A binder at this site on a Flavobacteriaceae lipocalin family protein faces a mixed surface: aspartates and glutamates, which are costly to strip of water, lie beside leucines and tyrosines, which are favorable to bury. The binder here is an antibody Fv, with residues numbered sequentially along each chain.

Target: MKKLILLLTAVTLTFTSCSSDDDNPPIQEVEEDAFVGVWSLSKALLNDNELPIDDCDVQSNFTIKSNGTFVESSYTTTAAGTCESDFADAGTWENLGNNTYKLKYDADEDGDTYQEDVAVNTESFSIFYDDPYIYVFTKN

Starting design: VH: EVQLQQSGAELVKPGASVKLSCKASGYTFTDYSMHWVKQRPGRGLEWIGRINPKKGSKKYNLKFKSKATLTVDKPSSTAYMQLSSLTSEDSAVYYCARDDPDLLLAFAYWGQGTTLTVSS VL: QAVVTQESALTTSPGETVTLTCRSSTGAVAANHFPNWVQEKPRHLFTGLIGGTSNRLPGVPARFSGSLIGNKAALTITGAQTEDEAIYFCALPLVFRWVFGGGTKLTVL

Every structure and change in binding described here is predicted, and none is measured.

## Design 1: light-chain 98

Light-chain W98D replaces a CDR-L3 tryptophan that hydrogen-bonds to target Tyr133. With it, the binder is predicted to hold the target more firmly, and this design becomes the incumbent. Asp98 only grazes Tyr133, while the backbone of heavy-chain Pro101 gains a hydrogen bond to target Asn47. Other contacts disappear, so the gain has no clear explanation.

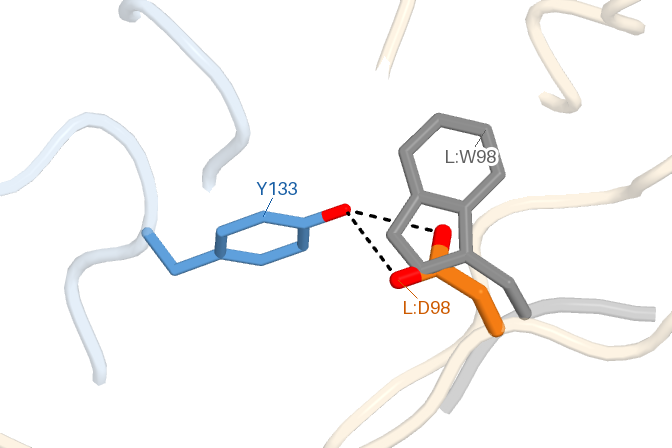
Light-chain W98D beside target Tyr133, with the old side chain gray, the new one orange and the target blue. Here and below, any dashes link polar atoms that lie close in one sampled model; the discussion ignores those that don't recur across predictions.

## Design 2: three loops together

This design combines heavy-chain S57Q + light-chain F34V + F96L + D98S. On the target, Ser57 touches Tyr114; Phe34 meets Asn49 and Leu51; Phe96 covers Leu41, Ser60 and Tyr135; and Asp98 grazes Tyr133. The computed consequence is much worse binding, and the incumbent stays. No reliable bound structure emerges. Shrinking both phenylalanines may remove needed packing, but this design cannot apportion the blame.

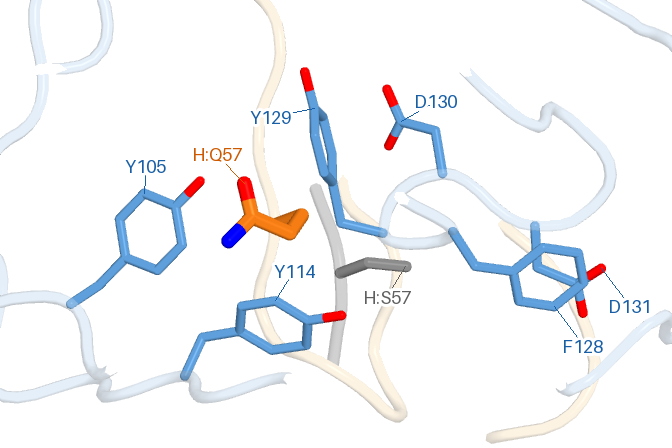
Heavy-chain S57Q near target Tyr114, Tyr129 and Asp130.

## Design 3: heavy-chain 56

Heavy-chain G56N adds a side chain in CDR-H2, where glycine scarcely reaches target Tyr114. The binder is expected to bind less tightly, so glycine stays. Asn56 merely brushes target Asp112 and Thr113, and despite gains elsewhere, light-chain Val95 leaves target Ala44. In this setting, the amide seems to find no partner to repay the cost of accommodating it.

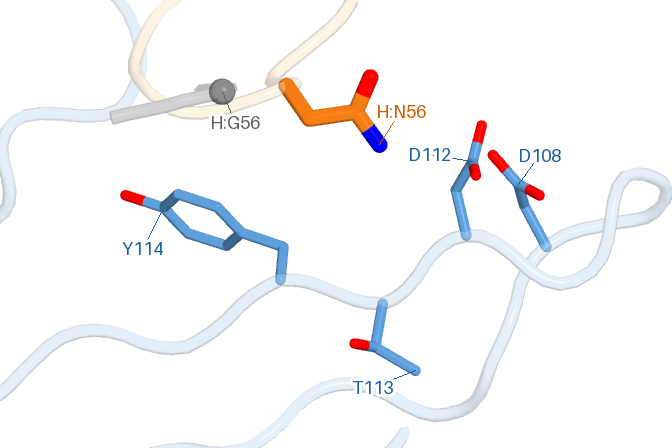
Heavy-chain G56N near target Asp108, Asp112, Thr113 and Tyr114.

## Design 4: heavy-chain 101

Heavy-chain P101K replaces a CDR-H3 proline that rests against target Asn47 and Pro132, its backbone hydrogen-bonding to Asn47. Predicted affinity is compromised, and the incumbent stands. Lys101 keeps Pro132 and forms a salt bridge with target Asp131, but gives up Asn47. The new ion pair may not repay the lost contacts and loop rigidity here.

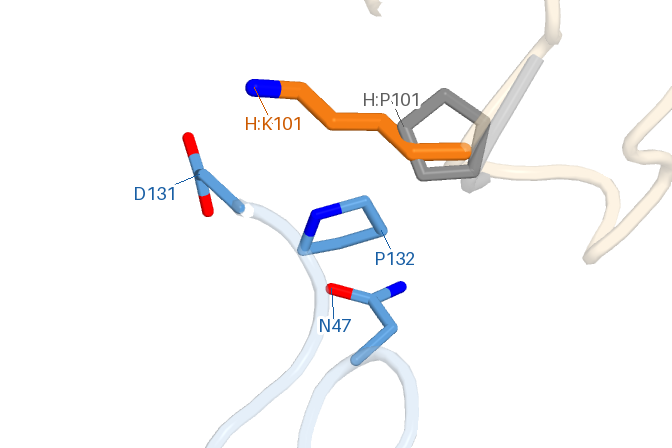
Heavy-chain P101K with target Asn47, Asp131 and Pro132.

## Design 5: serine at heavy-chain 56

Heavy-chain G56S puts a smaller polar residue in place of the glycine that grazes target Tyr114. The modelled binder holds the target less firmly, and the replacement is dropped. Ser56 only skims target Asp112, and heavy-chain Leu62 loses target Glu84. As in design 3, a polar group without a partner probably offers little in return for glycine's flexibility.

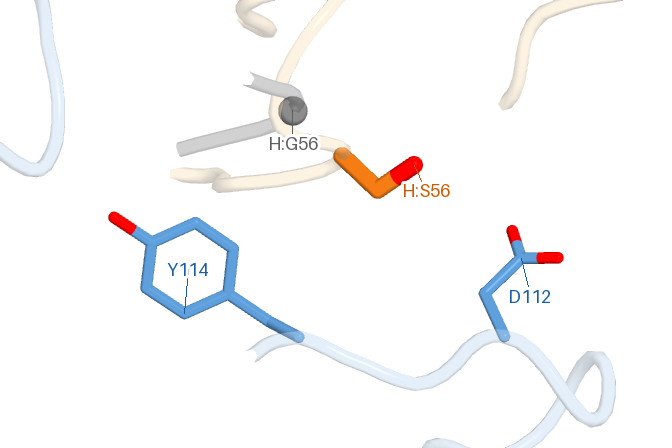
Heavy-chain G56S near target Asp112 and Tyr114.

## Design 6: light-chain 96

Light-chain F96L, now alone, replaces the CDR-L3 ring lying against target Leu41, Ser60 and Tyr135. Predicted binding worsens greatly, so phenylalanine stays. Leu96 reaches only Tyr135, and light-chain Pro93 loses target Leu46. Hydrophobicity alone appears insufficient without the ring's breadth. This replacement could also account for much of the loss in design 2.

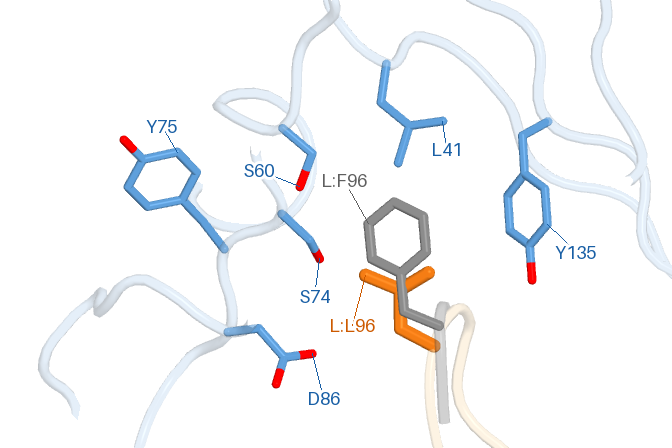
Light-chain F96L among target Leu41, Ser60 and Tyr135.

## Design 7: both chains together

This design combines heavy-chain P101K + light-chain N32E + V95P + D98W. On the target, Pro101 contacts Asn47 and Pro132; Asn32 touches Pro52; Val95 meets Ala44, Ile53 and Asp57; and Asp98 grazes Tyr133. The binder is expected to bind more tightly, and all four replacements enter the incumbent.

Lys101 now forms a salt bridge with target Asp130 and hydrogen-bonds to the backbone of target Asp131. Heavy-chain Ser33 and Asn52 also gain hydrogen bonds to Asp130, although heavy-chain Asp99 brings a like charge close. In the light chain, Glu32 touches target Asn49, Pro95 sits on target Ala44 and Asp57, and the restored Trp98 hydrogen-bonds to target Tyr133.

The network around Asp130 may explain the gain, but no single replacement can be credited. Alone, P101K was unfavorable and removing Trp98 was favorable, so individual results are an uncertain guide to combinations.

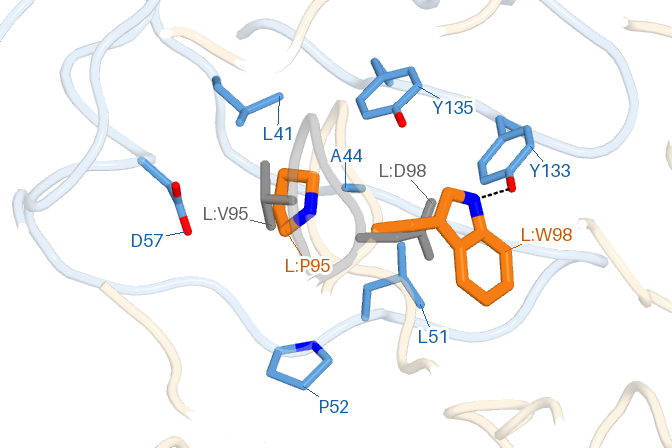
Light-chain V95P + D98W near target Ala44, Asp57 and Tyr133.

## Design 8: light-chain 95

Light-chain P95M replaces the CDR-L3 proline seated on target Ala44 and Asp57. Computed affinity is severely compromised, and proline stays. The variant cannot be placed reliably on the target. Since valine and proline both fit here, methionine may simply be too long.

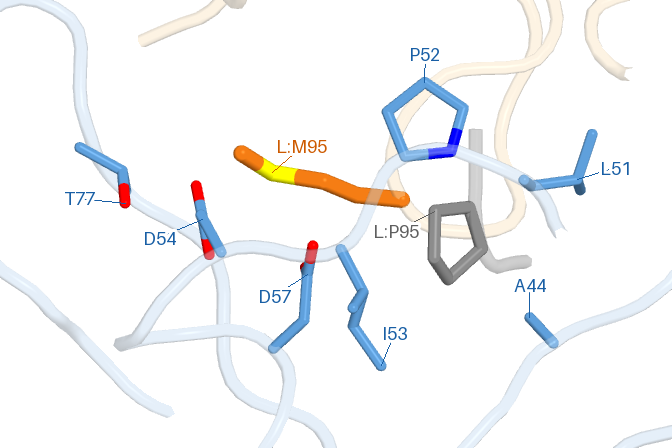
Light-chain P95M, overlaid on the earlier design's pose, near target Ala44, Ile53 and Asp57.

## Design 9: light-chain 34

Light-chain F34K replaces a CDR-L1 ring that contacts target Leu46, Asn47 and Asn49. The binder is predicted to hold the target far less firmly, so the incumbent stands. Lys34 still touches Leu46 and Asn49 but loses Asn47, and heavy-chain Lys101 loses its salt bridge to target Asp130. This patch is uncharged, so lysine probably sheds water without compensation.

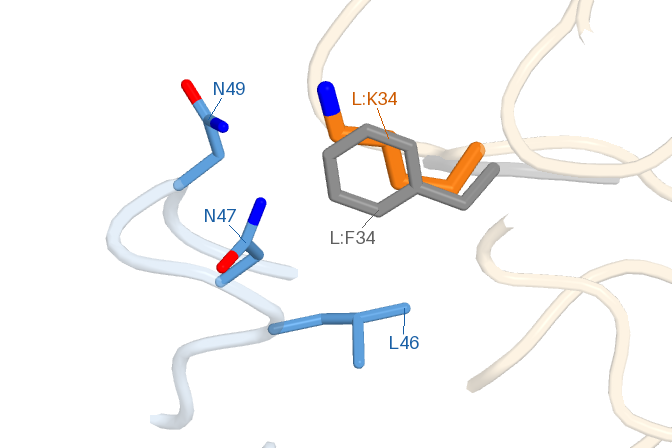
Light-chain F34K against target Leu46, Asn47 and Asn49.

## Design 10: asparagine at heavy-chain 56

Heavy-chain G56N is applied to the current incumbent, whose Gly56 still only brushes target Tyr114. Predicted binding improves, and the replacement is carried forward. Asn56 now hydrogen-bonds to target Asp108, and heavy-chain Lys55 gains a salt bridge to target Glu116. The replacements from design 7 may position the loop so that the amide finds the partner it lacked in design 3.

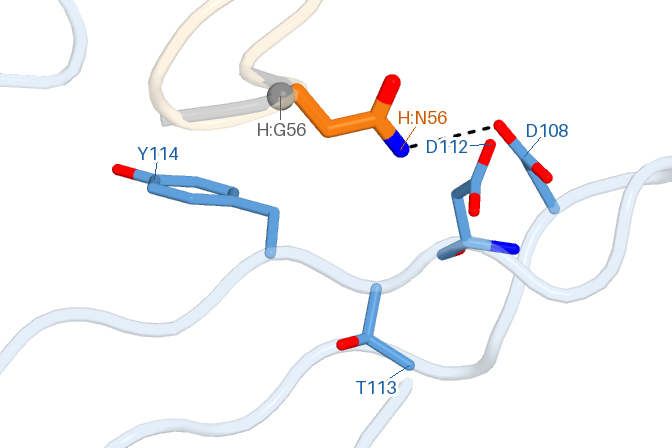
Heavy-chain G56N with target Asp108, Asp112, Thr113 and Tyr114.

## Design 11: proline at light-chain 96

Light-chain F96P replaces a residue whose ring now contacts target Leu41, Tyr129 and Tyr135, and whose backbone hydrogen-bonds to Tyr135. The binder is expected to bind far less tightly, and phenylalanine stays. There is no dependable structure to inspect. Losing the ring is the likely cost, as with leucine, and proline may also distort the backbone.

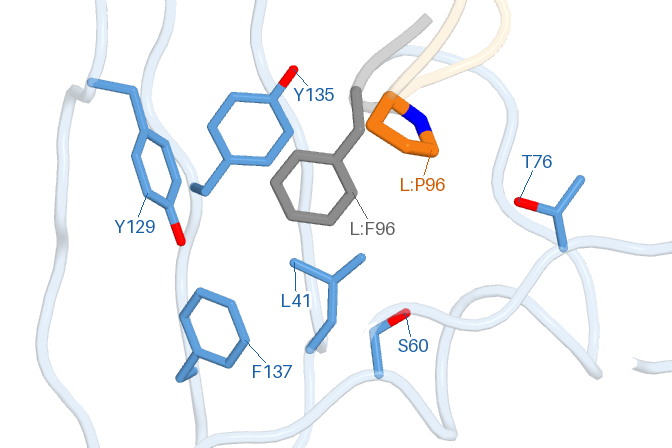
Light-chain F96P, overlaid on the earlier design's pose, near target Leu41, Tyr129 and Tyr135.

## Design 12: heavy-chain 33

Heavy-chain S33R replaces the CDR-H1 serine that hydrogen-bonds to target Asp130. Predicted affinity falls sharply, so serine stays. Arg33 engages target Asp131 instead, through a salt bridge and a hydrogen bond to its backbone. Heavy-chain Lys55 and Lys65 lose their salt bridges to target Glu116 and Asp86, respectively. The long side chain seems to overshoot serine's partner and unsettle the wider interface.

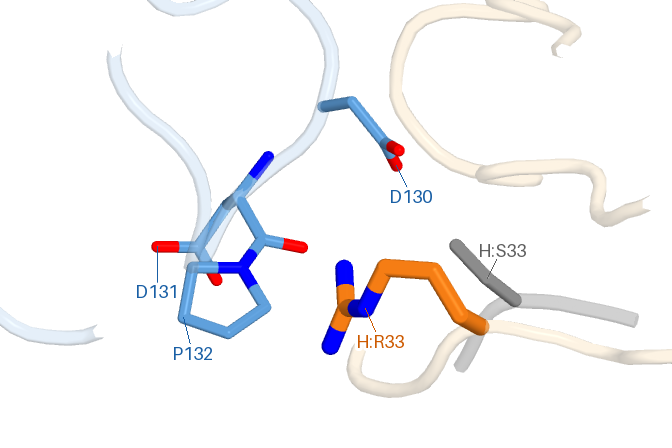
Heavy-chain S33R beside target Asp130, Asp131 and Pro132.

## Design 13: heavy-chain 50

Heavy-chain R50G removes a CDR-H2 arginine that lies against target Asp130 and pairs with its charge. The modelled binder holds the target less firmly, and the incumbent stands. Gly50 makes no lasting contact, and the same Lys55 and Lys65 salt bridges disappear. Removing a positive partner from Asp130 is the likely cost.

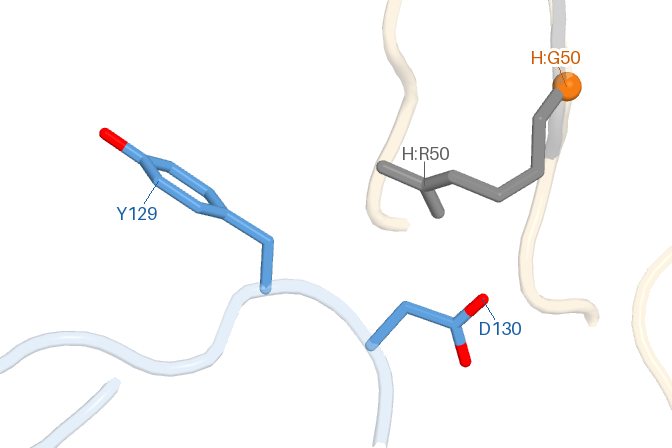
Heavy-chain R50G near target Tyr129 and Asp130.

## Design 14: heavy-chain 55

Heavy-chain K55R replaces the CDR-H2 lysine that rests on target Tyr114 and pairs with target Glu116. Computed binding worsens greatly, so lysine stays. Arg55 keeps both contacts, touches target Tyr129, and hydrogen-bonds to Tyr114 and the backbone of target Phe128. However, heavy-chain Ser33, Ser57 and Lys65 lose interactions with target Asp130, Tyr114 and Asp86, respectively. Fitting the broader guanidinium group may cost more elsewhere than it gains locally.

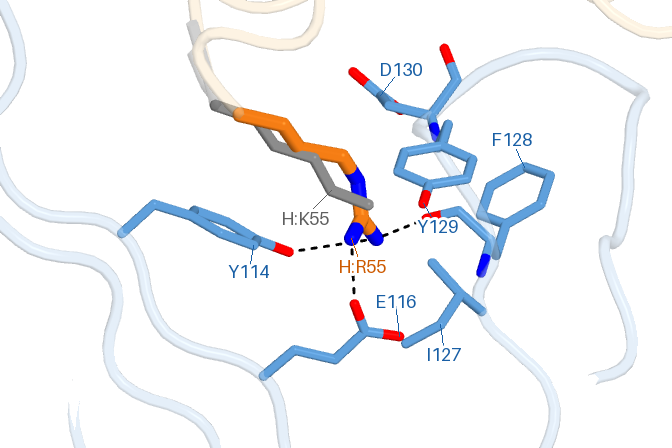
Heavy-chain K55R, with the old binder overlaid on the new pose, near target Tyr114, Glu116 and Phe128.

## Design 15: heavy-chain 52

Heavy-chain N52P replaces a CDR-H2 asparagine that hydrogen-bonds to target Asp130. The binder is expected to bind much less tightly, and the replacement is dropped. Pro52 touches Asp130 but cannot donate a hydrogen bond. Nearby contacts rearrange, and the heavy-chain salt bridges to target Glu116 and Asp86 are lost. The missing donor and a constrained loop probably both contribute.

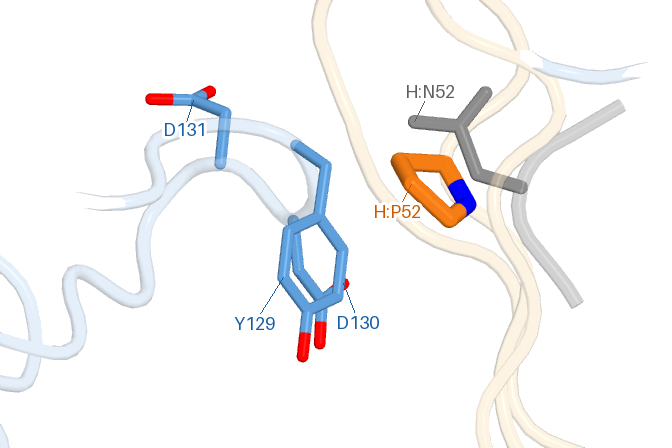
Heavy-chain N52P beside target Tyr129, Asp130 and Asp131.

## What the predictions favor

Design 10 is the best overall, with far better predicted binding than the start. It carries heavy-chain G56N + P101K and light-chain N32E + V95P.

Final design: VH: EVQLQQSGAELVKPGASVKLSCKASGYTFTDYSMHWVKQRPGRGLEWIGRINPKKNSKKYNLKFKSKATLTVDKPSSTAYMQLSSLTSEDSAVYYCARDDKDLLLAFAYWGQGTTLTVSS VL: QAVVTQESALTTSPGETVTLTCRSSTGAVAAEHFPNWVQEKPRHLFTGLIGGTSNRLPGVPARFSGSLIGNKAALTITGAQTEDEAIYFCALPLPFRWVFGGGTKLTVL

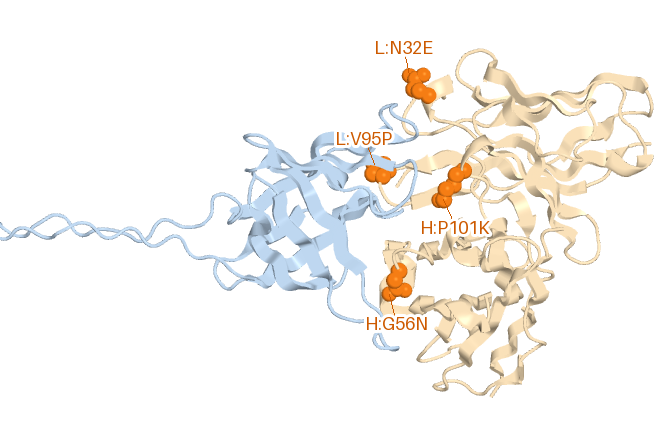
The final complex, with the target pale blue, the binder pale orange and side chains that differ from the start as orange spheres.

On the acidic surface, the predictions favor precisely placed donors and positive charges. Heavy-chain Ser33, Arg50, Asn52 and Lys101 surround target Asp130, while heavy-chain Lys55 pairs with target Glu116. Asparagine at heavy-chain 56 is favored in the setting where it reaches target Asp108. Heavy-chain Lys58, Lys59 and Lys65 supply further salt bridges, though none is tested by replacement.

On the less polar surface, they favor aromatic rings at light-chain 96, against target Leu41 and Tyr135, and at light-chain 34, against target Leu46. A compact residue suits light-chain 95, beside target Ala44.

They disfavor shrinking or charging those rings, removing partners of Asp130, and enlarging heavy-chain 33, heavy-chain 55 or light-chain 95. Even on this acidic target, a new salt bridge appears useful only when the surrounding interface can accommodate it.